# An antibody interface with a staphylococcal GRAM domain

The target is a GRAM domain-containing protein from Staphylococcus, possibly a single domain of it. Its site spans strands and neighbouring loops, mixing aromatic, aliphatic and charged side chains.

Target sequence: MEITTNCSLKTFIYRRVSVPGSLTLTNHHLTFASFSLTNSPLNIQIPLEDIKKVKLKKGIFIKSLGIFYNNDWYVFKYFQDDNYNKIYNHLNQKQK

Starting antibody Fv: VH: QVQLVQSGAEVKKPGASVKVSCKASGYTFTDYAIHWVRQAPGQGLEWVGWIVFVNGDAFYAQKFRGRVTMTRDTSISTAYMELSRLRSDDTAVYYCARRRSPLLSGALAYWGRGTLVTVSS VL: QAVLTQPPSVSGAPGQRVTISCTGSSSLIDEDDGLHWYQQLPGTAPKLLIYGGDIRRSGVPDRFSGSKSGTSASLAITGLQAEDEADYYCQSVDESSDDEVFGGGTQLTVL

Co-folded model of the target and the binder:
């Protein structure tokens, strides 16, 4: 299984910056790969078993997907398709 | 282990400048900013600004623009805050701090012990 | 001018529950940014207790808890102990300016 959506990871490296990239769900990992920051620690592969919480916020204009991993929230926004729903549903189902 | 070690106490006269240092260790300095926060005696915490180690970009709270300059020396992993045209109400403990992570939910998790700056005639 | 408002003081007896509120505009108290809580013991640097609204820092007792709803956040301390006597600050980032903003602080007295 592989589900990919283009989005942005919200960061606060030195100010609020949205880093565009792809978010990919596989059988064992959720992976974010930025389009432009090849050596950044923001490029991350998260084992699904290590995700502690998942949340989806449904704003009128913007959906955000939050992933709690390694004592931090990874917040993804500006999804370019509806695949974020499939990713959320799969991760939320595993959360029990 | 993350440590932030600050320079010692300073006594200054009004109109002078002060430069406080913050030496960082135990992490990759270029991945983070150093924040500066001050606290006047008996008062609350007040954010002064931050500086990014990788390129030296700094951002200052509006109250301090024109009087504060933040710099860093990456070769010795040290950040500096300089405050000019000192007034008696600049008397405070000045802390350096680092966020827990570069993400939005990162908070100021690592703090120096503070540097007392006293401004008196 | 973005402001986080806290009560100046709260008090409680040992074993009781106290809460400290933190109220601000929606640009300060956003579900995505999280709101953070610090404890400051006399003569020491602030210590991070709660980040992201409700996440305890490692080593913080579970009698400390945070919550956030709308433009308001709350720090709760149950089983109050003498060592909890300190100043408590909330903190967030103003989305419109990217300024870090601290609340005015709350002095907790343990009776």
């Amino acid at each position: 299984m592989e589900i990919t959506t283009n989005c942005s990871l919200k960061t606060f490296i030195y100010r609020r910056v949205s880093v565009p990239g792809s978010l990919t769900l596989t059988n064992h990992h959720l992976t974010f790969a930025s389009f432009s920051l090849t050596n950044s620690p923001l490029n991350i592969q998260i084992p699904l078993e290590d995700i502690k919480k998942v949340k989806l916020k449904k704003g009128i204009f913007i959906k955000s997907l939050g992933i709690f991993y390694n004592n931090d929230w990874y917040v993804f926004k500006y999804f370019q398709d509806d695949n974020y729903n499939k990713i959320y549903n799969h991760l939320n189902q595993k959360q029990k | 282990q993350v440590q932030l070690v600050q320079s010692g106490a300073e006594v200054k006269k009004p109109g002078a400048s002060v430069k406080v240092s913050c030496k960082a260790s135990g992490y990759t300095f270029t991945d983070y900013a150093i924040h500066w926060v001050r606290q006047a005696p008996g008062q609350g915490l007040e954010w002064v600004g931050w500086i990014v180690f990788v390129n030296g970009d700094a951002f200052y709270a509006q109250k301090f623009r024109g009087r504060v300059t933040m710099t860093r020396d990456t070769s010795i992993s040290t950040a500096y805050m300089e405050l000019s045209r000192l007034r008696s109400d600049d008397t405070a403990v000045y802390y350096c701090a680092r966020r827990r992570s570069p993400l939005l939910s990162g908070a100021l998790a690592y703090w120096g012990r503070g540097t007392l700056v006293t401004v008196s005639s | 001018q973005a402001v986080l408002t806290q009560p100046p003081s709260v008090s409680g007896a040992p074993g009781q529950r106290v809460t400290i509120s933190c109220t601000g505009s929606s640009s300060l108290i956003d579900e995505d940014d999280g709101l953070h809580w610090y404890q400051q013991l006399p003569g020491t640097a602030p210590k991070l207790l709660i980040y992201g609204g409700d996440i305890r820092r490692s080593g913080v007792p579970d009698r400390f808890s945070g919550s956030k709803s709308g433009t308001s956040a709350s720090l709760a301390i149950t089983g109050l102990q003498a060592e909890d006597e300190a100043d408590y600050y909330c903190q967030s980032v103003d989305e419109s300016s990217d300024d870090e903003v601290f609340g005015g602080g709350t002095q907790l007295t343990v009776l």

HC and LC mark the binder's heavy and light chains, each numbered sequentially. All structures and outcomes here come from computational prediction rather than measurement, and real binding may differ.

## CDR-H3 and CDR-L1

Problem 1. How do HC Leu104Ile and LC Asp33Glu affect the starting design?

Solution. The pair is predicted to bind better and becomes the running best. HC Ile104 stays against target Lys10 and trades Phe12 for Arg16 and Val75, while LC Glu33 preserves the salt bridge to target Arg16. Nearby, LC Asp32 gains a salt bridge to target Lys10, though HC Ser105 loses its hydrogen bond to target Asp72. The reshaped side chains may fit these strands more closely, but neither earns the credit alone.

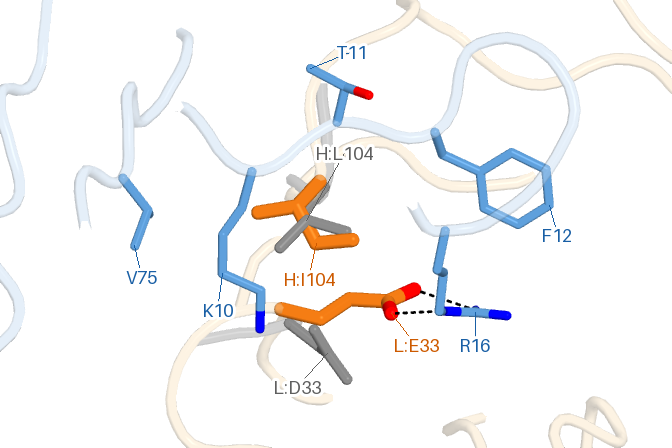
HC Leu104Ile and LC Asp33Glu near target Lys10, Phe12, Arg16 and Val75, with old side chains gray, new ones orange and target residues blue. Dashes in these pictures mark polar contacts in a single prediction; the text goes by what most predictions agree on, which may be fewer bonds.

Problem 2. What does HC Pro102Ile do to the running best?

Solution. The modelled interface improves, and the substitution is kept. The backbone hydrogen bond with target Phe12 and contact with Ile13 survive, while isoleucine also reaches Pro41 and Leu42. Covering this hydrophobic patch probably explains the gain.

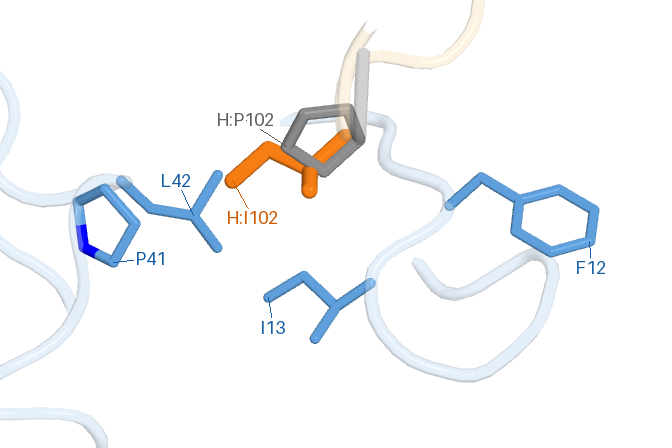
HC Pro102Ile with target Phe12, Ile13, Pro41 and Leu42.

Problem 3. How does LC Glu31Asp fare?

Solution. Predicted binding is about the same, so glutamate stays. The shorter aspartate turns a glancing contact with target Lys57 into packing and a salt bridge, without evident benefit.

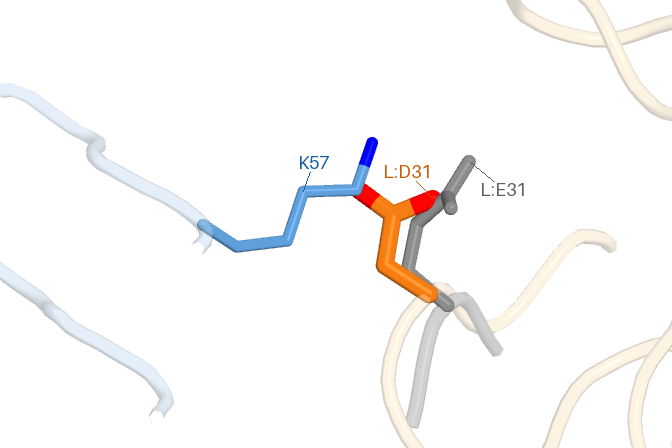
LC Glu31Asp beside target Lys57.

## CDR-H1 and CDR-H2

Problem 4. What follows from HC Asp31Leu with HC Val52Ser?

Solution. This design is predicted to bind better, and both substitutions carry forward. Where aspartate only brushes target Ile13 and Pro41, leucine rests against Pro41, plausibly a better match for that nonpolar ring. Serine, like valine, lies against target Tyr14. Their separate contributions are unknown.

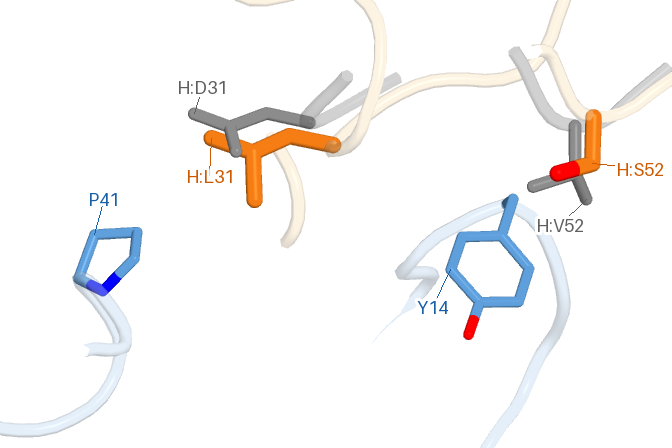
HC Asp31Leu and Val52Ser with target Tyr14 and Pro41.

Problem 5. How do HC Tyr32Met and HC Ala33Asp fare?

Solution. The modelled interface deteriorates sharply, and both are dropped. HC position 32 has no stable target contact either way. At HC position 33, a faint contact with target Tyr14 shifts to Phe12 and Ile13, and elsewhere HC Ile102 leaves target Pro41. A charge beside hydrophobic residues may be costly, or the tyrosine may support the binder's loop.

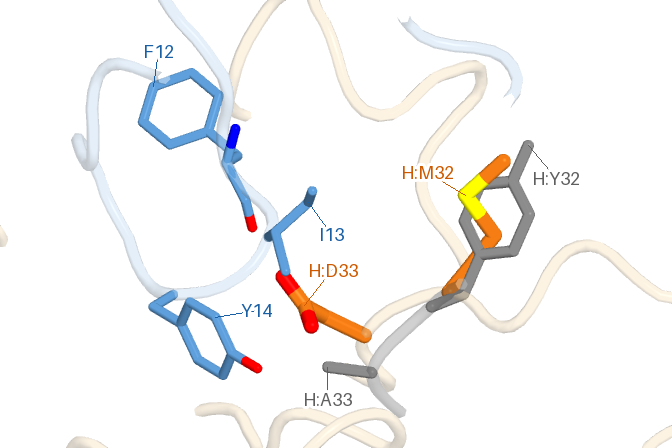
HC Tyr32Met and Ala33Asp with target Phe12, Ile13 and Tyr14.

## Heavy-chain loops along the target's aromatic residues

Problem 6. What happens with HC Arg100Phe and HC Ser105Pro?

Solution. The variant is predicted to bind far worse and is discarded. Phenylalanine touches target Asn71 but cannot reproduce arginine's hydrogen bond to that backbone or its salt bridge with Asp72. Proline gives up serine's packing and hydrogen bond with target Trp73, meeting Phe12 instead. Losing these polar links together is a likely cause.

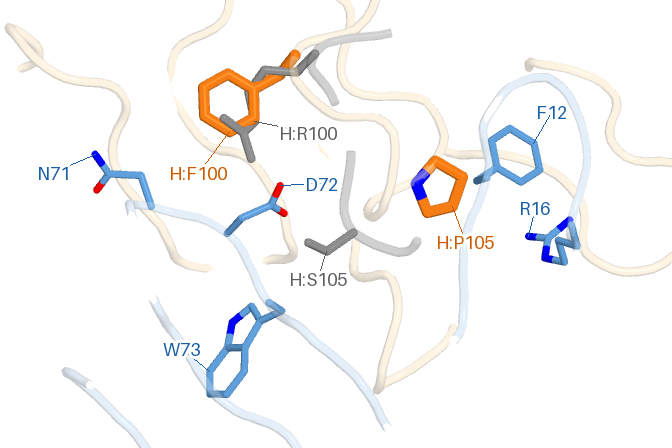
HC Arg100Phe and Ser105Pro with target Phe12, Asn71, Asp72 and Trp73.

Problem 7. What is the effect of HC Leu103Phe?

Solution. The modelled interface deteriorates greatly, so leucine stays. The ring keeps leucine's contacts with target Asp72 and Tyr74 and adds Leu9, Thr11, Leu42 and Ile44. However, HC Ile102 loses target Pro41 and Leu42, suggesting that the extra bulk disturbs its neighbour's fit.

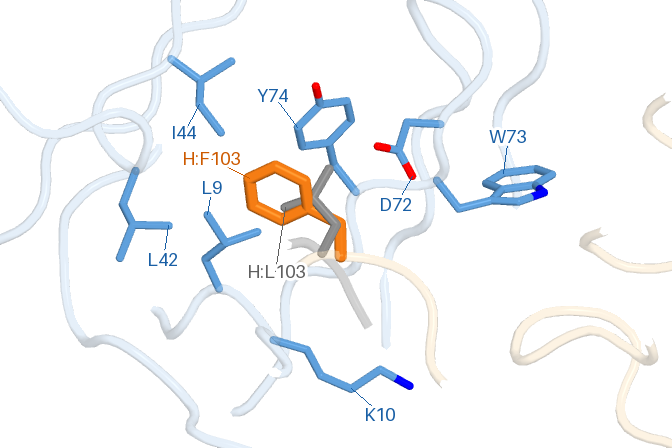
HC Leu103Phe among target Leu9, Leu42, Ile44, Asp72 and Tyr74.

Problem 8. How does HC Val54Ile compare with the running best?

Solution. Predicted binding is essentially unchanged, and valine remains. Both side chains lie against target Tyr14, and the added carbon finds no new partner.

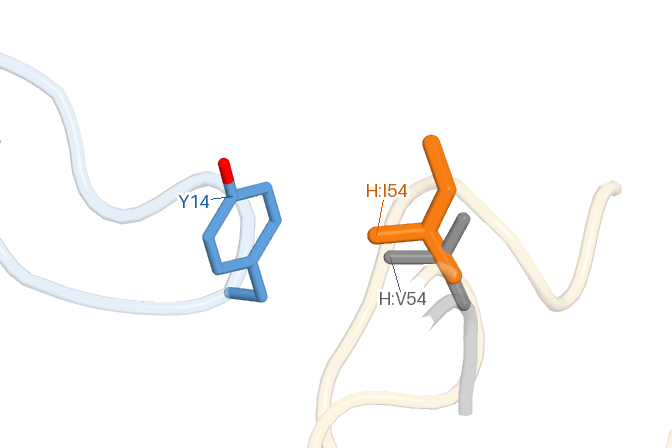
HC Val54Ile beside target Tyr14.

Problem 9. What does HC Ser101Arg do?

Solution. This variant is predicted to bind worse and is set aside. Serine's hydrogen bond to target Asp72 becomes a salt bridge, joined by hydrogen bonds to Tyr74 and the Asn70 backbone. Yet HC Ile102 loses target Pro41, so accommodating the long arginine may cost more than its bonds return.

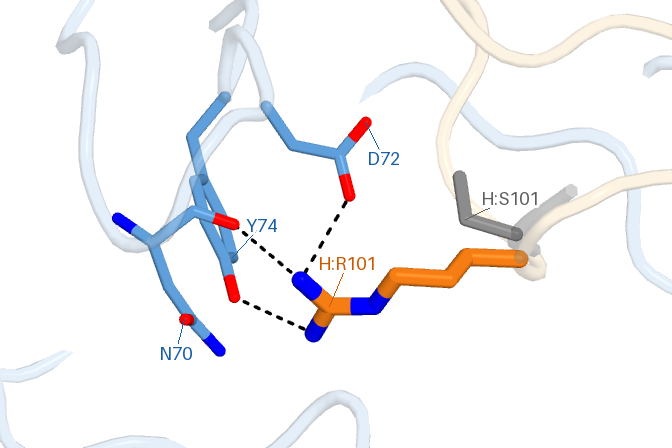
HC Ser101Arg with target Asn70, Asp72 and Tyr74.

Problem 10. What comes of HC Ser105Asn?

Solution. The modelled interface holds about level, and serine stays. Asparagine still leans on target Trp73 but lacks the hydrogen bond to its backbone, which suggests that this bond is dispensable.

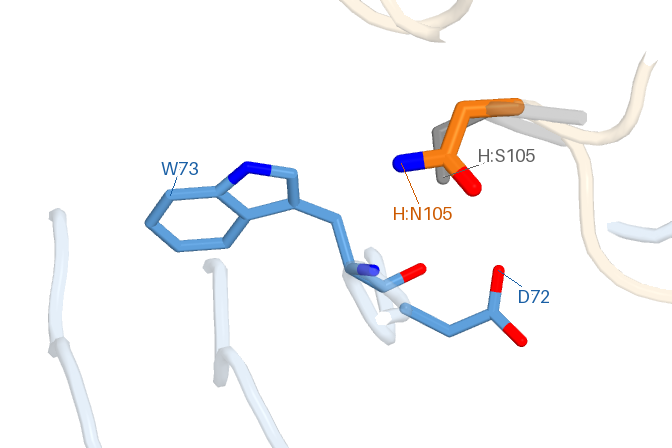
HC Ser105Asn near target Asp72 and Trp73.

Problem 11. How do HC Ser52Asn and HC Ile104Asn fare together?

Solution. Predicted binding is far worse, and neither is kept. HC Asn52 retains contact with target Tyr14. HC Asn104 keeps target Lys10 and Val75, even hydrogen bonding to the lysine, but loses Arg16. A polar amide may suit the hydrocarbon parts of these residues poorly, although this round cannot separate the substitutions.

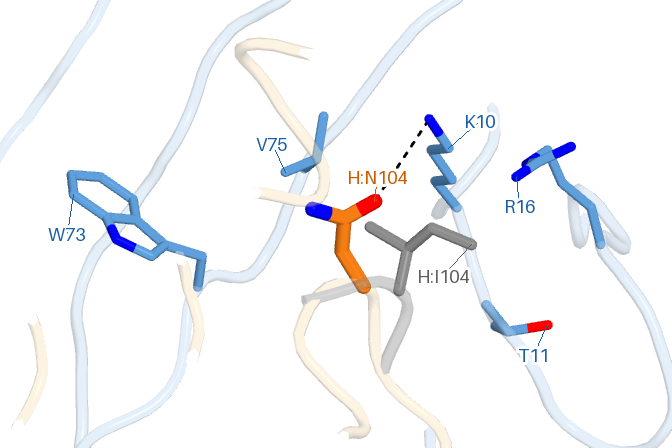
HC Ile104Asn with target Lys10, Arg16 and Val75.

## The CDR-H3 tip and the adjoining light chain

Problem 12. What results from HC Leu103Tyr with LC Ile29Met?

Solution. The modelled interface deteriorates, leaving the running best in place. Tyrosine adds target Ile44 to the Asp72 and Tyr74 contacts, but HC Ile102 again loses target Leu42, consistent with crowding by a ring. LC position 29 makes no lasting target contact before or after, though it could act indirectly.

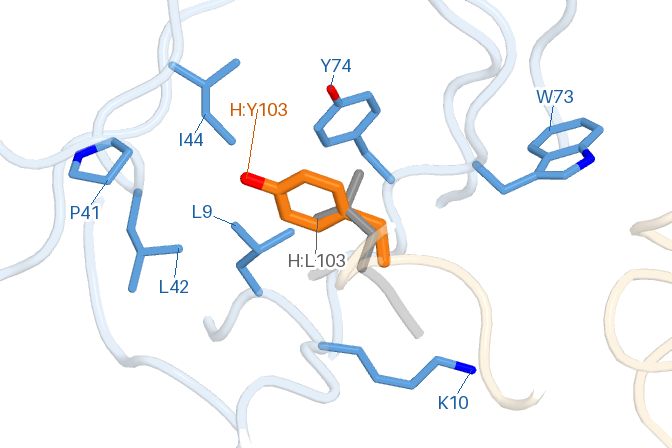
HC Leu103Tyr near target Pro41, Leu42, Ile44 and Tyr74.

Problem 13. What happens when HC Leu103Phe accompanies HC Ile104Leu?

Solution. The pair is predicted to bind worse and is dropped. Phenylalanine keeps target Tyr74 and gains Leu9, Leu42 and Ile44, but leaves Asp72. HC Leu104 exchanges target Arg16 for Trp73, and LC Asp32 loses packing against target Lys10 and Lys77. The setback is smaller than with phenylalanine alone, hinting that the best shape at HC position 104 depends on its neighbour.

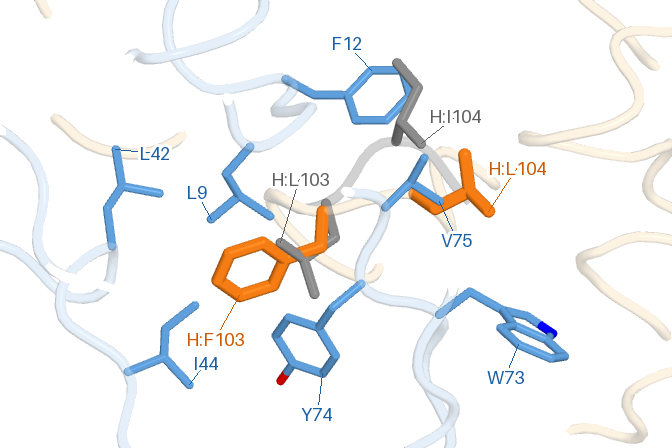
HC Leu103Phe and Ile104Leu with target Leu9, Leu42, Ile44, Trp73 and Tyr74.

Problem 14. What is the effect of LC Glu33Gln?

Solution. The modelled interface deteriorates, so glutamate is retained. Similar in size but neutral, glutamine loses the salt bridge and only grazes target Arg16. The negative charge appears to matter here.

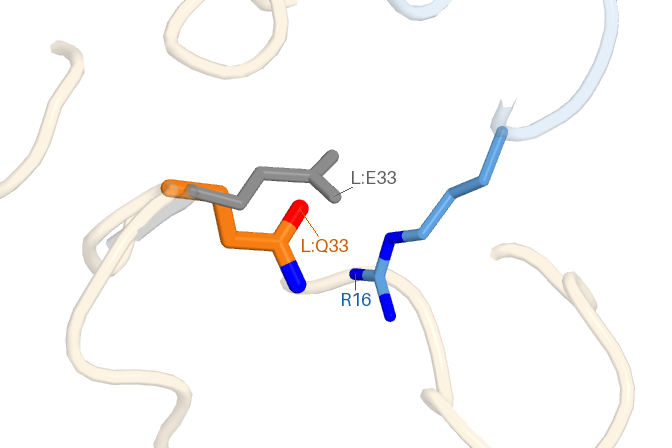
LC Glu33Gln beside target Arg16.

## The CDR-H3 arginines and their neighbours

Problem 15. How do HC Arg100Gly and HC Ile102Ala fare?

Solution. The design is predicted to bind far worse and is discarded. It cannot be placed reliably on the target, so its contacts are unknown. Removing the side chains that engage target Asn71, Asp72, Pro41 and Leu42 plausibly leaves the loop poorly anchored.

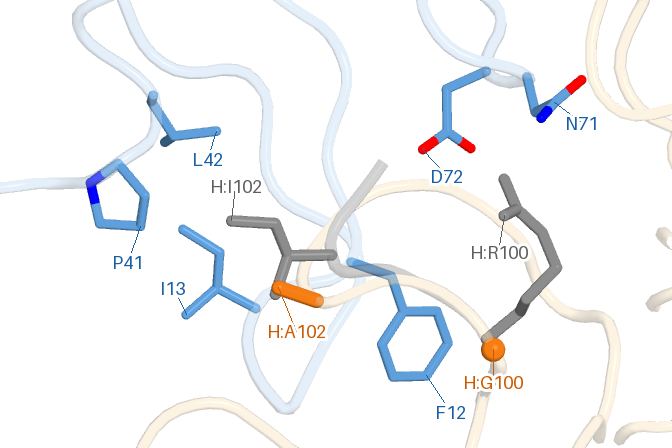
HC Arg100Gly and Ile102Ala, laid onto the earlier design's pose, with target Phe12, Pro41, Leu42, Asn71 and Asp72.

Problem 16. What follows from HC Arg99Leu with HC Ile104Val?

Solution. The modelled interface deteriorates severely, and neither is kept. Leucine removes a positive charge close to target Arg16, but scarcely reaches Phe12, against which arginine rests. Valine gives up target Lys10, Arg16 and Val75, merely skimming Phe12 and Asp72. Lost packing seems to outweigh any relief from repulsion.

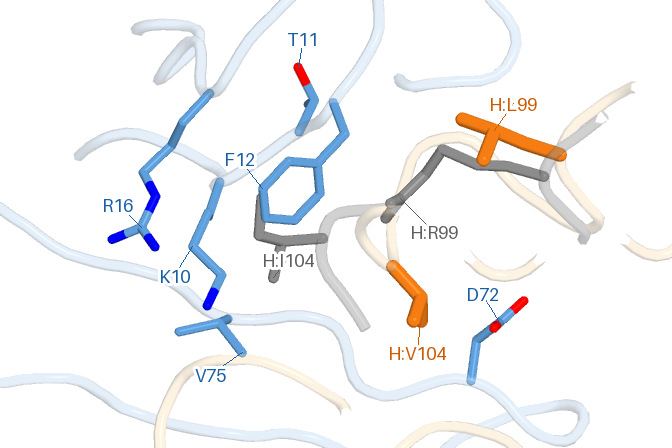
HC Arg99Leu and Ile104Val with target Lys10, Phe12, Arg16, Asp72 and Val75.

## The whole interface

The overall best is the design from round 4, carrying HC Asp31Leu, Val52Ser, Pro102Ile and Leu104Ile with LC Asp33Glu. It is predicted to bind far better than the start, with moderate confidence in the modelled interface.

Final sequence: VH: QVQLVQSGAEVKKPGASVKVSCKASGYTFTLYAIHWVRQAPGQGLEWVGWISFVNGDAFYAQKFRGRVTMTRDTSISTAYMELSRLRSDDTAVYYCARRRSILISGALAYWGRGTLVTVSS VL: QAVLTQPPSVSGAPGQRVTISCTGSSSLIDEDEGLHWYQQLPGTAPKLLIYGGDIRRSGVPDRFSGSKSGTSASLAITGLQAEDEADYYCQSVDESSDDEVFGGGTQLTVL

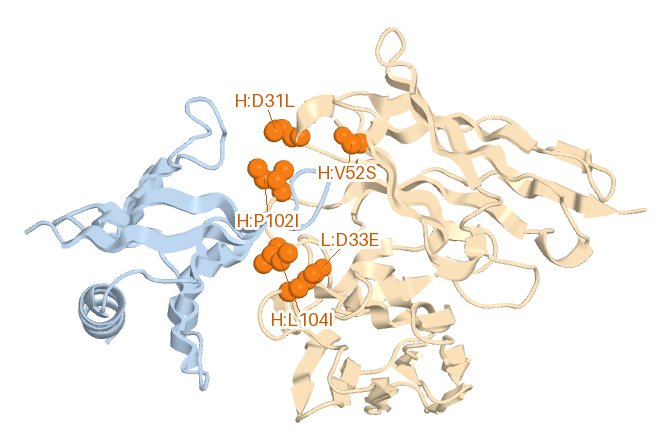
The final complex, with the target pale blue, the binder pale orange and side chains that differ from the start as orange spheres.

The predictions favor an aliphatic CDR-H3 tip. HC Ile102 covers target Pro41 and Leu42 while its backbone bonds to Phe12, HC Leu103 meets target Asp72 and Tyr74, and HC Ile104 lies across target Lys10, Arg16 and Val75. Alongside, HC Leu31 and Ser52 are favored as a pair, facing target Pro41 and Tyr14.

Around this packing, they favor complementary polar groups: HC Arg100 and a small HC Ser101 at target Asp72, and an acid at LC position 33 for target Arg16. They disfavor aromatic rings at HC position 103, arginine at HC position 101 and a neutral LC position 33. Paired substitutions also caution, less conclusively, against an acid at HC position 33, a smaller or polar HC position 104, and replacing HC Arg99 or Arg100. Extra contacts bring no predicted gain in these rounds when they displace HC Ile102 from its hydrophobic patch.